# Side-chain swaps in a minibinder against a glutaredoxin domain-containing protein

The target was a glutaredoxin domain-containing protein from the 50 kb inversion clade.

Target sequence: MRKHDSPPPPPTAPAADGNPGSSAAVPEPAASVLKLVSDTAVIIIAKRGCCMCPVVQKLLQGQGVNPPLYEFDDEHEAMVAAAVSGTVVGGGAKVVEFPAVFVGGKYFGGLERVMAAHISGELVPALKQAGALWL

Starting binder sequence: MKRKEYFKEIVEIFIEILKEYIKKNPLKGKKKKKVEKIMKKLEKIKNGDDDHDLREVFKDFKKFFRN

Co-folded model of the target and the binder:
Amino acid sequence: MRKHDSPPPPPTAPAADGNPGSSAAVPEPAASVLKLVSDTAVIIIAKRGCCMCPVVQKLLQGQGVNPPLYEFDDEHEAMVAAAVSGTVVGGGAKVVEFPAVFVGGKYFGGLERVMAAHISGELVPALKQAGALWL
Amino acid sequence: MKRKEYFKEIVEIFIEILKEYIKKNPLKGKKKKKVEKIMKKLEKIKNGDDDHDLREVFKDFKKFFRN
């Protein structure tokens, strides 16, 4: 055997064994939200029981996308808000409003911004640029 | 032309959401009157027969759901 040196075993981080619920899976909700925002072309982040989420959902669905909705509980609101605010380019004074829409891994805006973009005709181009719209 | 169509779509979404809310939540007294007033304003805006700004109706909508 020319090369029989065993490669090191892959990391067997047993974070996900038979008890994902007991570990609550994620050390903090912030990490879960950041991953979802990064992995998803368009996503809505909102507090559970949000009355305005249907408006955002219907508006985006009307454009031909079906964004997942991530809901967080009241106890996690500050943590989630802080985490997603850290993803705002330039670290500007932009305040994340919930329901918060993220497009292409970047904060697009809240309900008022989405409505304004729709009225101005900017919403579809933004969705296409992020690869969220299939045509 | 397209801006008017986009605007109308938003108004129709608000109307739809409000109708669904009324179905799921029995309303009484002042809350019922407030919802009916908001609905009438939305219908007038939808029909182009209104001097109200959608922003004002949106504020009423948000205030209603906050209280």

All structures and outcomes here were predicted rather than measured, and real binding may differ.

## K59→R

The first mutant changed K59, in the binder's third helix, which had no lasting contact with the target. Predicted binding after K59→R was about the same. Arginine found no partner either, so the swap probably just exchanged one exposed positive charge for another. The starting design remained the current lead.

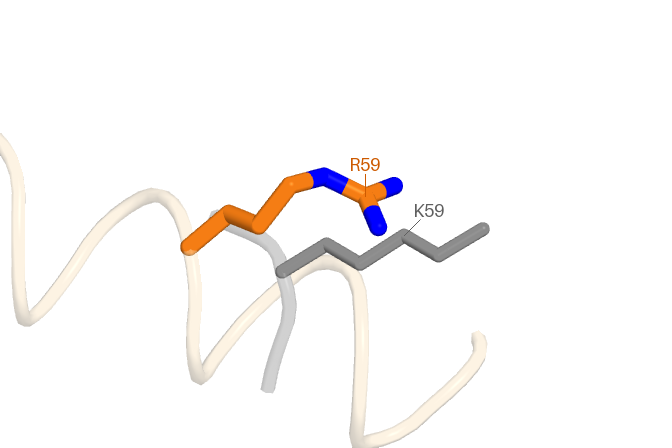
K59→R, with the old side chain gray and the new one orange; target residues, otherwise blue, are too distant to be drawn. The close-ups each come from a single predicted structure, whose polar contacts are dashed; the text goes by what most predictions agree on, which may be fewer bonds.

## R3→Q

Binder R3, early in the first helix, grazed target I119 and S120. Introducing R3→Q roughly preserved the predicted affinity. Glutamine rested against I119, a contact apparently too peripheral to matter, and the swap was not kept.

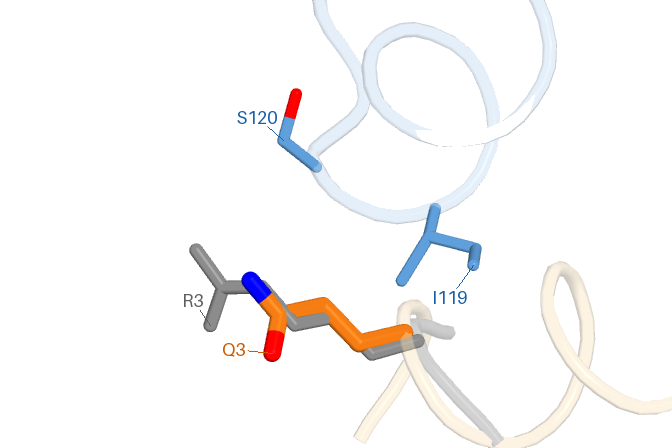
R3→Q beside target I119 and S120.

## Y6→R

In the first helix, binder Y6 lay against target H118, I119 and G121, with a backbone hydrogen bond to H118. Swapped into the current lead, Y6→R boosted predicted binding. Arginine retained those contacts and added hydrogen bonds to the backbone of H118 and I119. Its guanidinium group probably suited the exposed carbonyl oxygens near the end of that target helix. This mutant became the current lead.

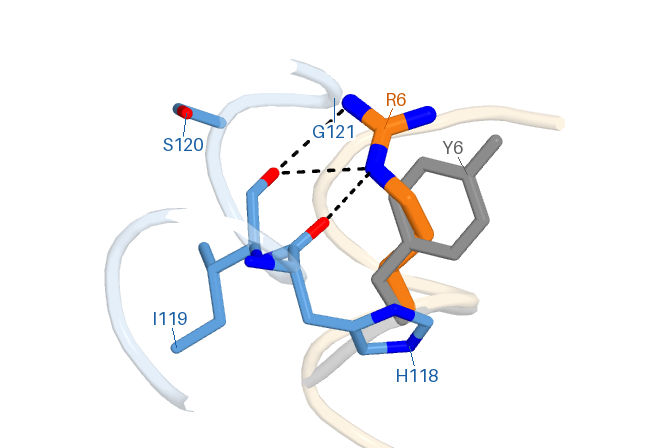
Y6→R with target H118, I119, S120 and G121.

## R3→E, I10→Q and F58→D

Binder R3 touched target I119, I10 nestled among L59, M115, H118 and I119, and third-helix F58 covered target L111, E112 and M115. With R3→E, I10→Q and F58→D, predicted binding fell sharply. The binder could not be placed reliably, leaving its new contacts unknown. An aspartate facing nonpolar residues and the negative E112 was a plausible liability, though the swaps were not separated. None was kept.

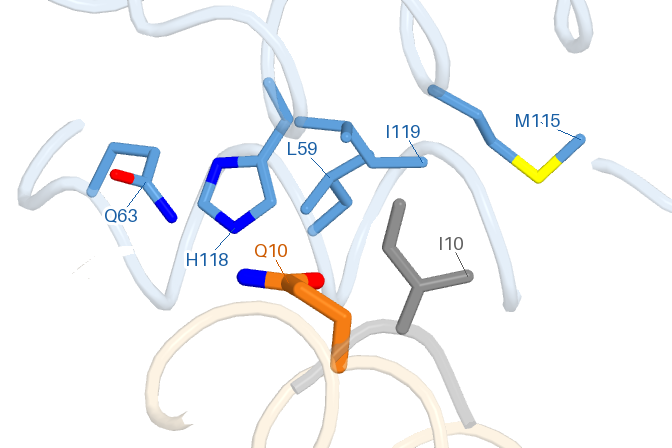
I10→Q laid onto the earlier design's pose, with target L59, Q63, M115, H118 and I119.

## R6→N, E9→T and I17→W

Along the binder's first helix, R6 hydrogen-bonded to target H118 and I119, E9 bonded to H118, and I17 met target P54, V55 and K58. When R6→N, E9→T and I17→W were made, modelled binding went far down. N6 still bonded to the H118 backbone but not to I119, and T9 only brushed H118. W17 gained a hydrogen bond to the backbone of target C51 while leaving K58. The losses may have outweighed that gain, and the current lead stood.

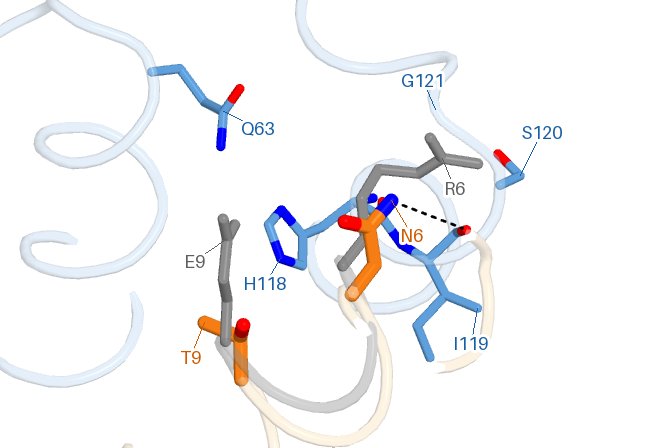
R6→N and E9→T near target Q63, H118, I119 and G121.

## R3→G, R6→T and I13→D

Binder R3 and R6 held the region around target I119, while I13, midway along the first helix, sat against target V55, K58 and L59. With R3→G, R6→T and I13→D, the modelled complex seemed much more loosely bound. No dependable arrangement emerged. Threonine's short reach, glycine's flexibility and a charge facing V55 and L59 could each have contributed. The mutant was dropped.

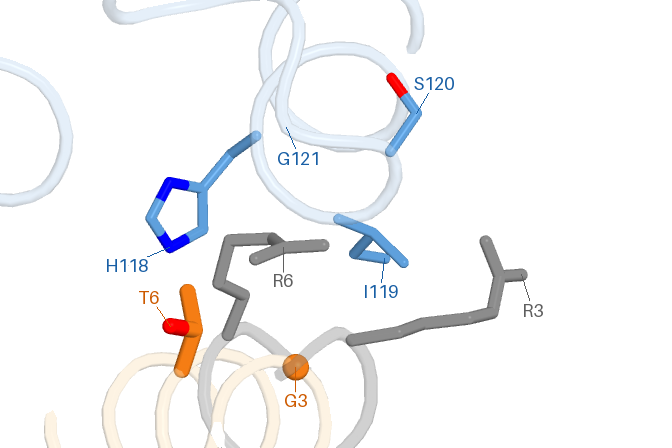
R6→T and R3→G overlaid on the earlier design's pose, with target H118 through G121.

## E9→S

Binder E9 made a hydrogen bond to target H118. Computed binding after E9→S was essentially unchanged. Serine also bonded to H118, suggesting that a small polar group could serve here without a negative charge. The current lead kept E9.

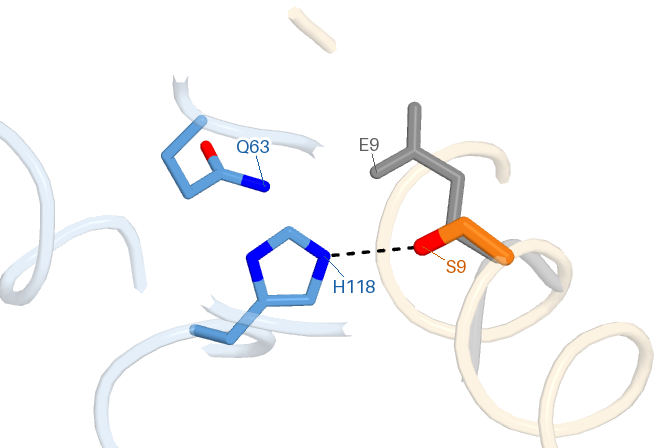
E9→S with target Q63 and H118.

## F61→M

Binder F61, in the third helix, leaned on target M52. Introducing F61→M raised the predicted affinity. Methionine touched the same residue, so the contacts alone did not explain the gain, although a flexible chain may have fitted M52 better than a rigid ring. M61 joined R6 in the current lead.

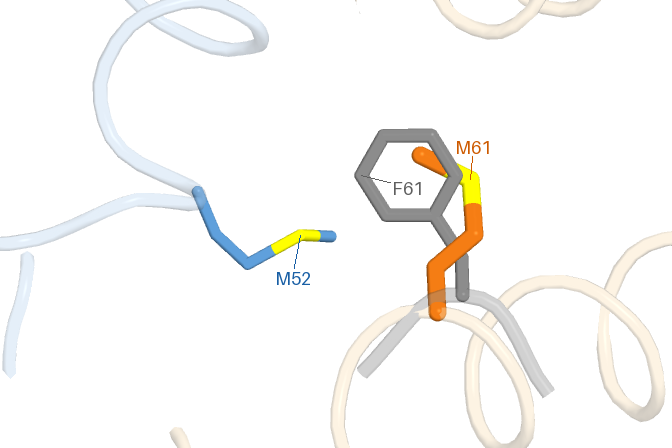
F61→M beside target M52.

## R6→E, E9→R, F14→P and F58→L

Binder R6 and E9 both bonded to target H118. First-helix F14 contacted target V55 and M115, and binder F58 met M52, L111, E112 and M115. Swapped in together, R6→E, E9→R, F14→P and F58→L severely impaired predicted binding. There was no trustworthy pose to inspect. Proline may have disrupted the helix, and glutamate could not donate arginine's side-chain hydrogen bonds, but neither effect was isolated. The current lead was unchanged.

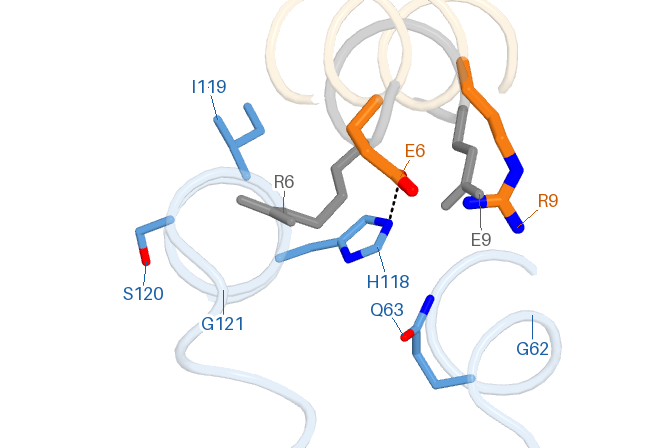
R6→E and E9→R near target G62, Q63, H118 and I119.

## R6→Q, I13→Q and E16→R

Binder R6 gripped the target backbone at H118 and I119, I13 lay over target V55, K58 and L59, and first-helix E16 formed a salt bridge with K58. What happened with R6→Q, I13→Q and E16→R was a steep drop in predicted binding. The binder's position became uncertain. Repulsion between R16 and K58, a polar group replacing I13 and a shorter reach at position 6 were all possible causes. These swaps were discarded.

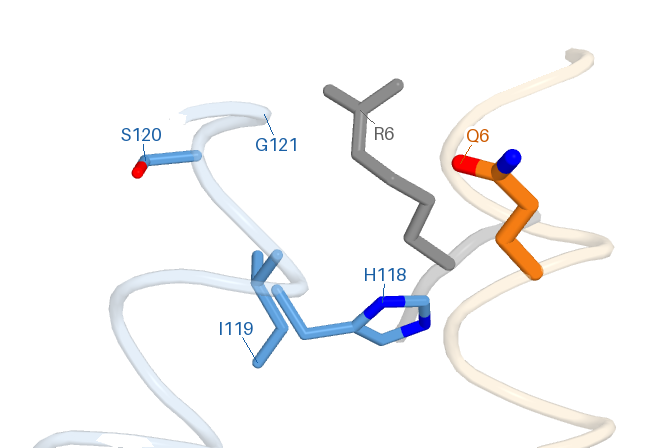
R6→Q with target H118, I119, S120 and G121.

## I13→V, E20→R and R55→Q

Binder I13 touched target V55, K58 and L59, and E20, farther along the same helix, formed a salt bridge with K58. Third-helix R55 skimmed target E112. When I13→V, E20→R and R55→Q were made, expected binding went down. Valine no longer reached L59, R20 put a positive charge near K58, and binder I17 lost contact with V55. Q55 still only skimmed E112. Thinner packing and charge repulsion were the likely costs, and the mutant was set aside.

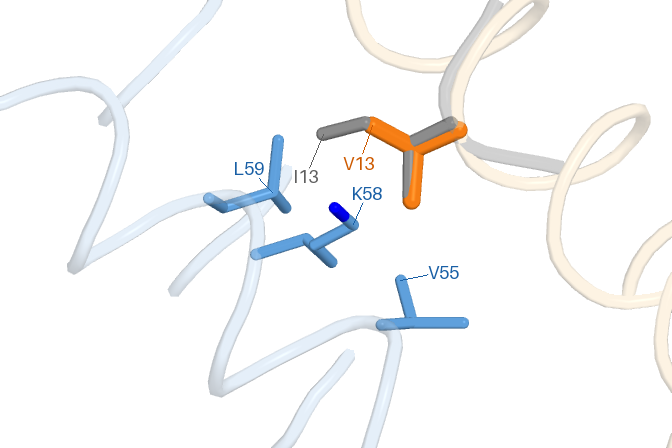
I13→V with target V55, K58 and L59.

## R55→F

Binder R55 had only a glancing contact with target E112. With R55→F, the modelled complex seemed about as tightly bound. The ring settled against target E112, M115 and I119, but this broader contact brought no clear benefit, for reasons the structure did not reveal. The current lead retained R55.

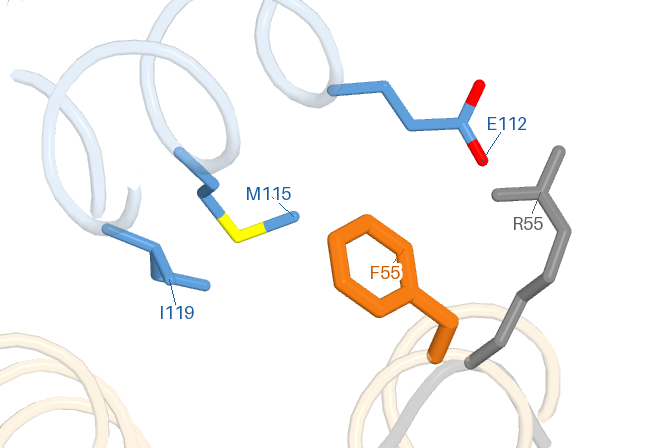
R55→F with target E112, M115 and I119.

## F14→M, I17→V and K40→R

Binder F14 rested on target V55 and M115, and I17 on P54, V55 and K58. K40, in the binder's second helix, had no persistent target contact. Predicted binding after F14→M, I17→V and K40→R was stronger.

The contacts offered no clear reason. M14 only grazed V55, V17 kept the same partners, and R40 stayed out of the interface. Binder R6 even lost its own backbone's hydrogen bond to target H118. All three swaps entered the current lead, with none individually credited.

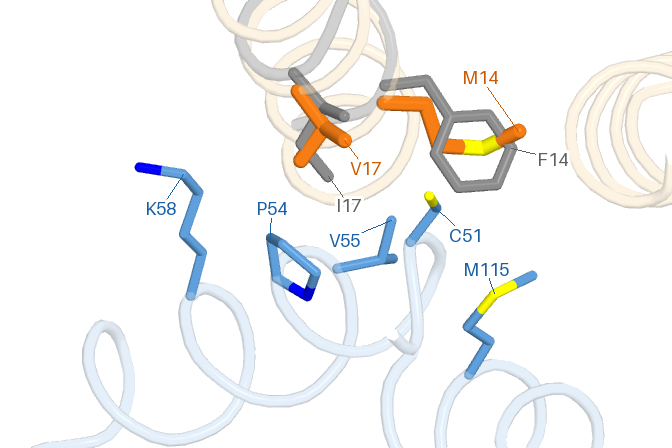
I17→V and F14→M with target C51, P54, V55, K58 and M115.

## F7→W, I10→V and F65→Y

In the binder's first helix, F7 touched target I119, and I10 met L59, M115, H118 and I119. Third-helix F65 covered target C51 and M52. Introducing F7→W, I10→V and F65→Y greatly lowered the predicted affinity. W7 and Y65 kept their partners, V10 lost L59 and H118, and binder K62 gained a salt bridge to target E97. Reduced packing at position 10 or a poor fit of the enlarged aromatics might have contributed, but the cause remained unresolved. Nothing was carried forward.

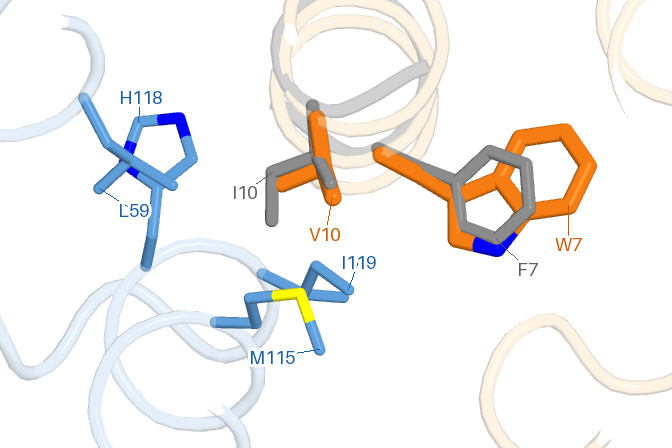
I10→V and F7→W with target L59, M115, H118 and I119.

## I10→S, R55→F, F58→L and K62→M

Binder I10 still met target L59, M115, H118 and I119. On the third helix, R55 brushed target E112, F58 contacted M52, L111, E112 and M115, and K62 lay against M52. Swapped into the current lead, I10→S, R55→F, F58→L and K62→M boosted predicted binding.

S10 kept only M115 and I119, while F55 spread over target E112, M115, A116 and I119. L58 gave up M52, and M62 reached both M52 and L111. Elsewhere, binder M14 gained contact with M115, and E20 lost its salt bridge to target K58. Since R55→F alone had made little difference in an earlier lead, the gain may have come from joint repacking, with the third helix compensating for a smaller residue at position 10. All four swaps were kept.

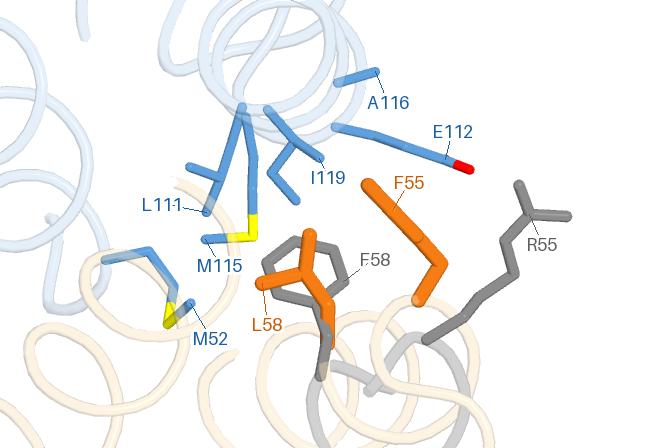
F58→L and R55→F with target M52, L111, E112, M115, A116 and I119.

## F65→E

Binder F65 lay over target C51 and M52. What happened with F65→E was that computed binding went down. Glutamate touched target C50, C51 and M52 and hydrogen-bonded to the C51 backbone. Binder M62 lost M52, while binder L54 gained target M115. The added contacts probably did not repay the cost of replacing a ring with a charge on this sulfur-rich, largely nonpolar patch. F65 stayed.

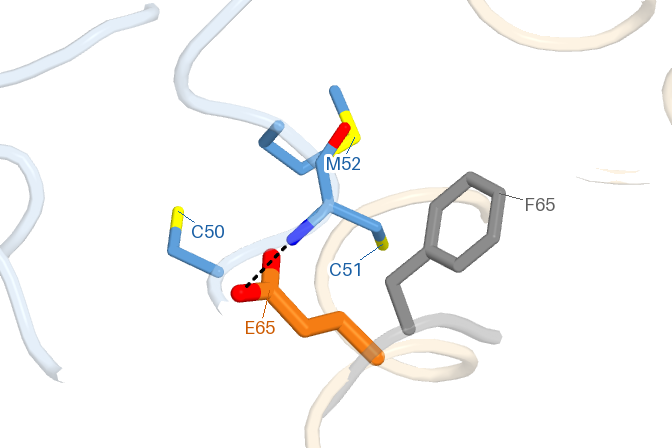
F65→E beside target C50, C51 and M52.

## R6→P, E9→V and M61→E

Binder R6 bonded to the backbone of target H118 and I119, E9 bonded to H118, and M61 pressed against target M52. When R6→P, E9→V and M61→E were made, predicted binding dropped steeply. P6 made a backbone hydrogen bond to H118 but lacked arginine's side-chain bonds, and V9 scarcely reached H118. E61 had no stable target contact, and binder R3 lost I119. Weakening both patches at once was the likely cause, and the swaps were rejected.

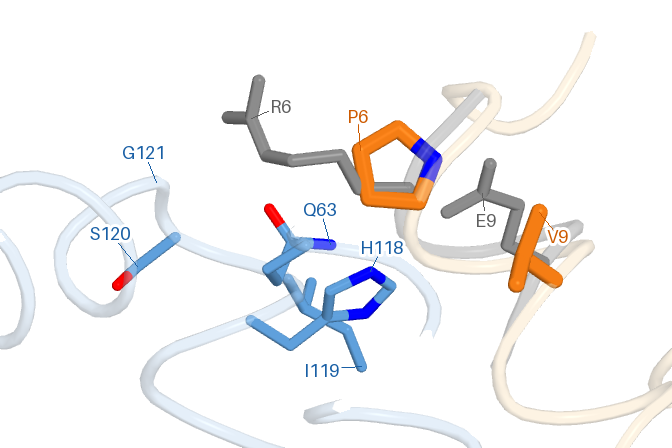
R6→P and E9→V near target Q63, H118, I119 and G121.

## Y21→W

Binder Y21, late in the first helix, touched target C51. With Y21→W, the modelled complex seemed about as tightly bound as before. Tryptophan also met only C51, and binder L54 picked up target M115. The larger ring apparently found little more to cover, so Y21 was retained.

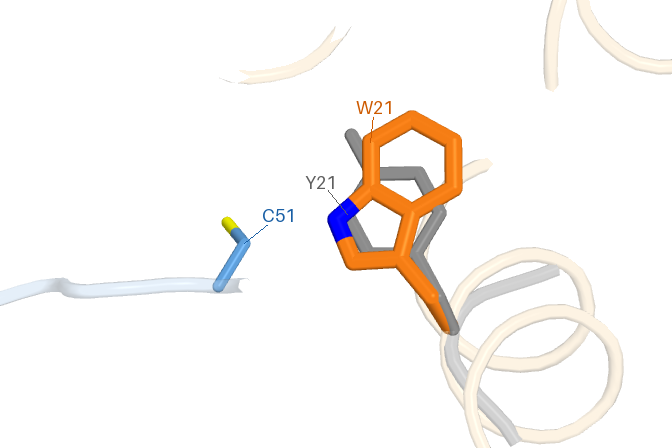
Y21→W beside target C51.

## The final design

The best design carried Y6→R, I10→S, F14→M, I17→V, K40→R, R55→F, F58→L, F61→M and K62→M. It was predicted to bind far better than the start, with a confidently modelled interface.

Final binder sequence: MKRKERFKESVEIMIEVLKEYIKKNPLKGKKKKKVEKIMRKLEKIKNGDDDHDLFEVLKDMMKFFRN

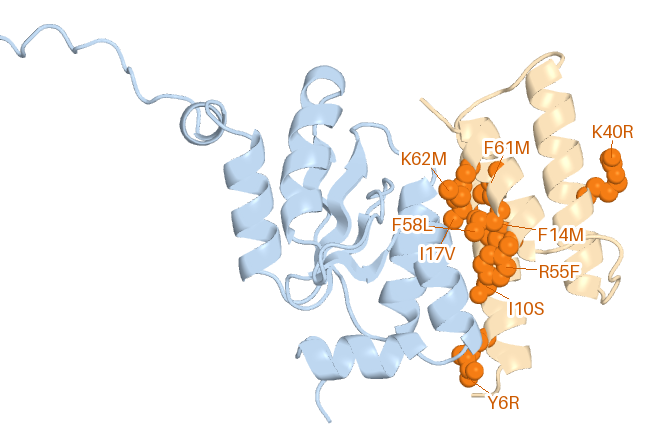
The whole final complex, with the target pale blue, the binder pale orange and side chains that differ from the start as orange spheres.

## What the predictions favored

The predictions favored a mostly nonpolar face built from the binder's first and third helices, edged with polar contacts. At position 6, arginine improved on tyrosine, probably by donating hydrogen bonds to the backbone of target H118 and I119. Position 9 accepted glutamate or serine, both bonding to H118. Isoleucine at 13 and valine at 17 covered the surface around target V55, while binder E16 paired with target K58.

On the third helix, methionine was preferred to phenylalanine at 61, and phenylalanine to glutamate at 65, both facing target M52. Binder F55, L58 and M62 supplied nonpolar cover from target I119 across to L111 and M52, although their benefit appeared only as a group that included S10. Single swaps at binder positions 3, 21 and 59 made little difference.

The clearest thing to avoid was a negative charge against target C51 and M52. Combined swaps also argued, less directly, against aspartate at 58, polar residues at 13, positive charges near target K58, prolines in the first helix and giving up R6.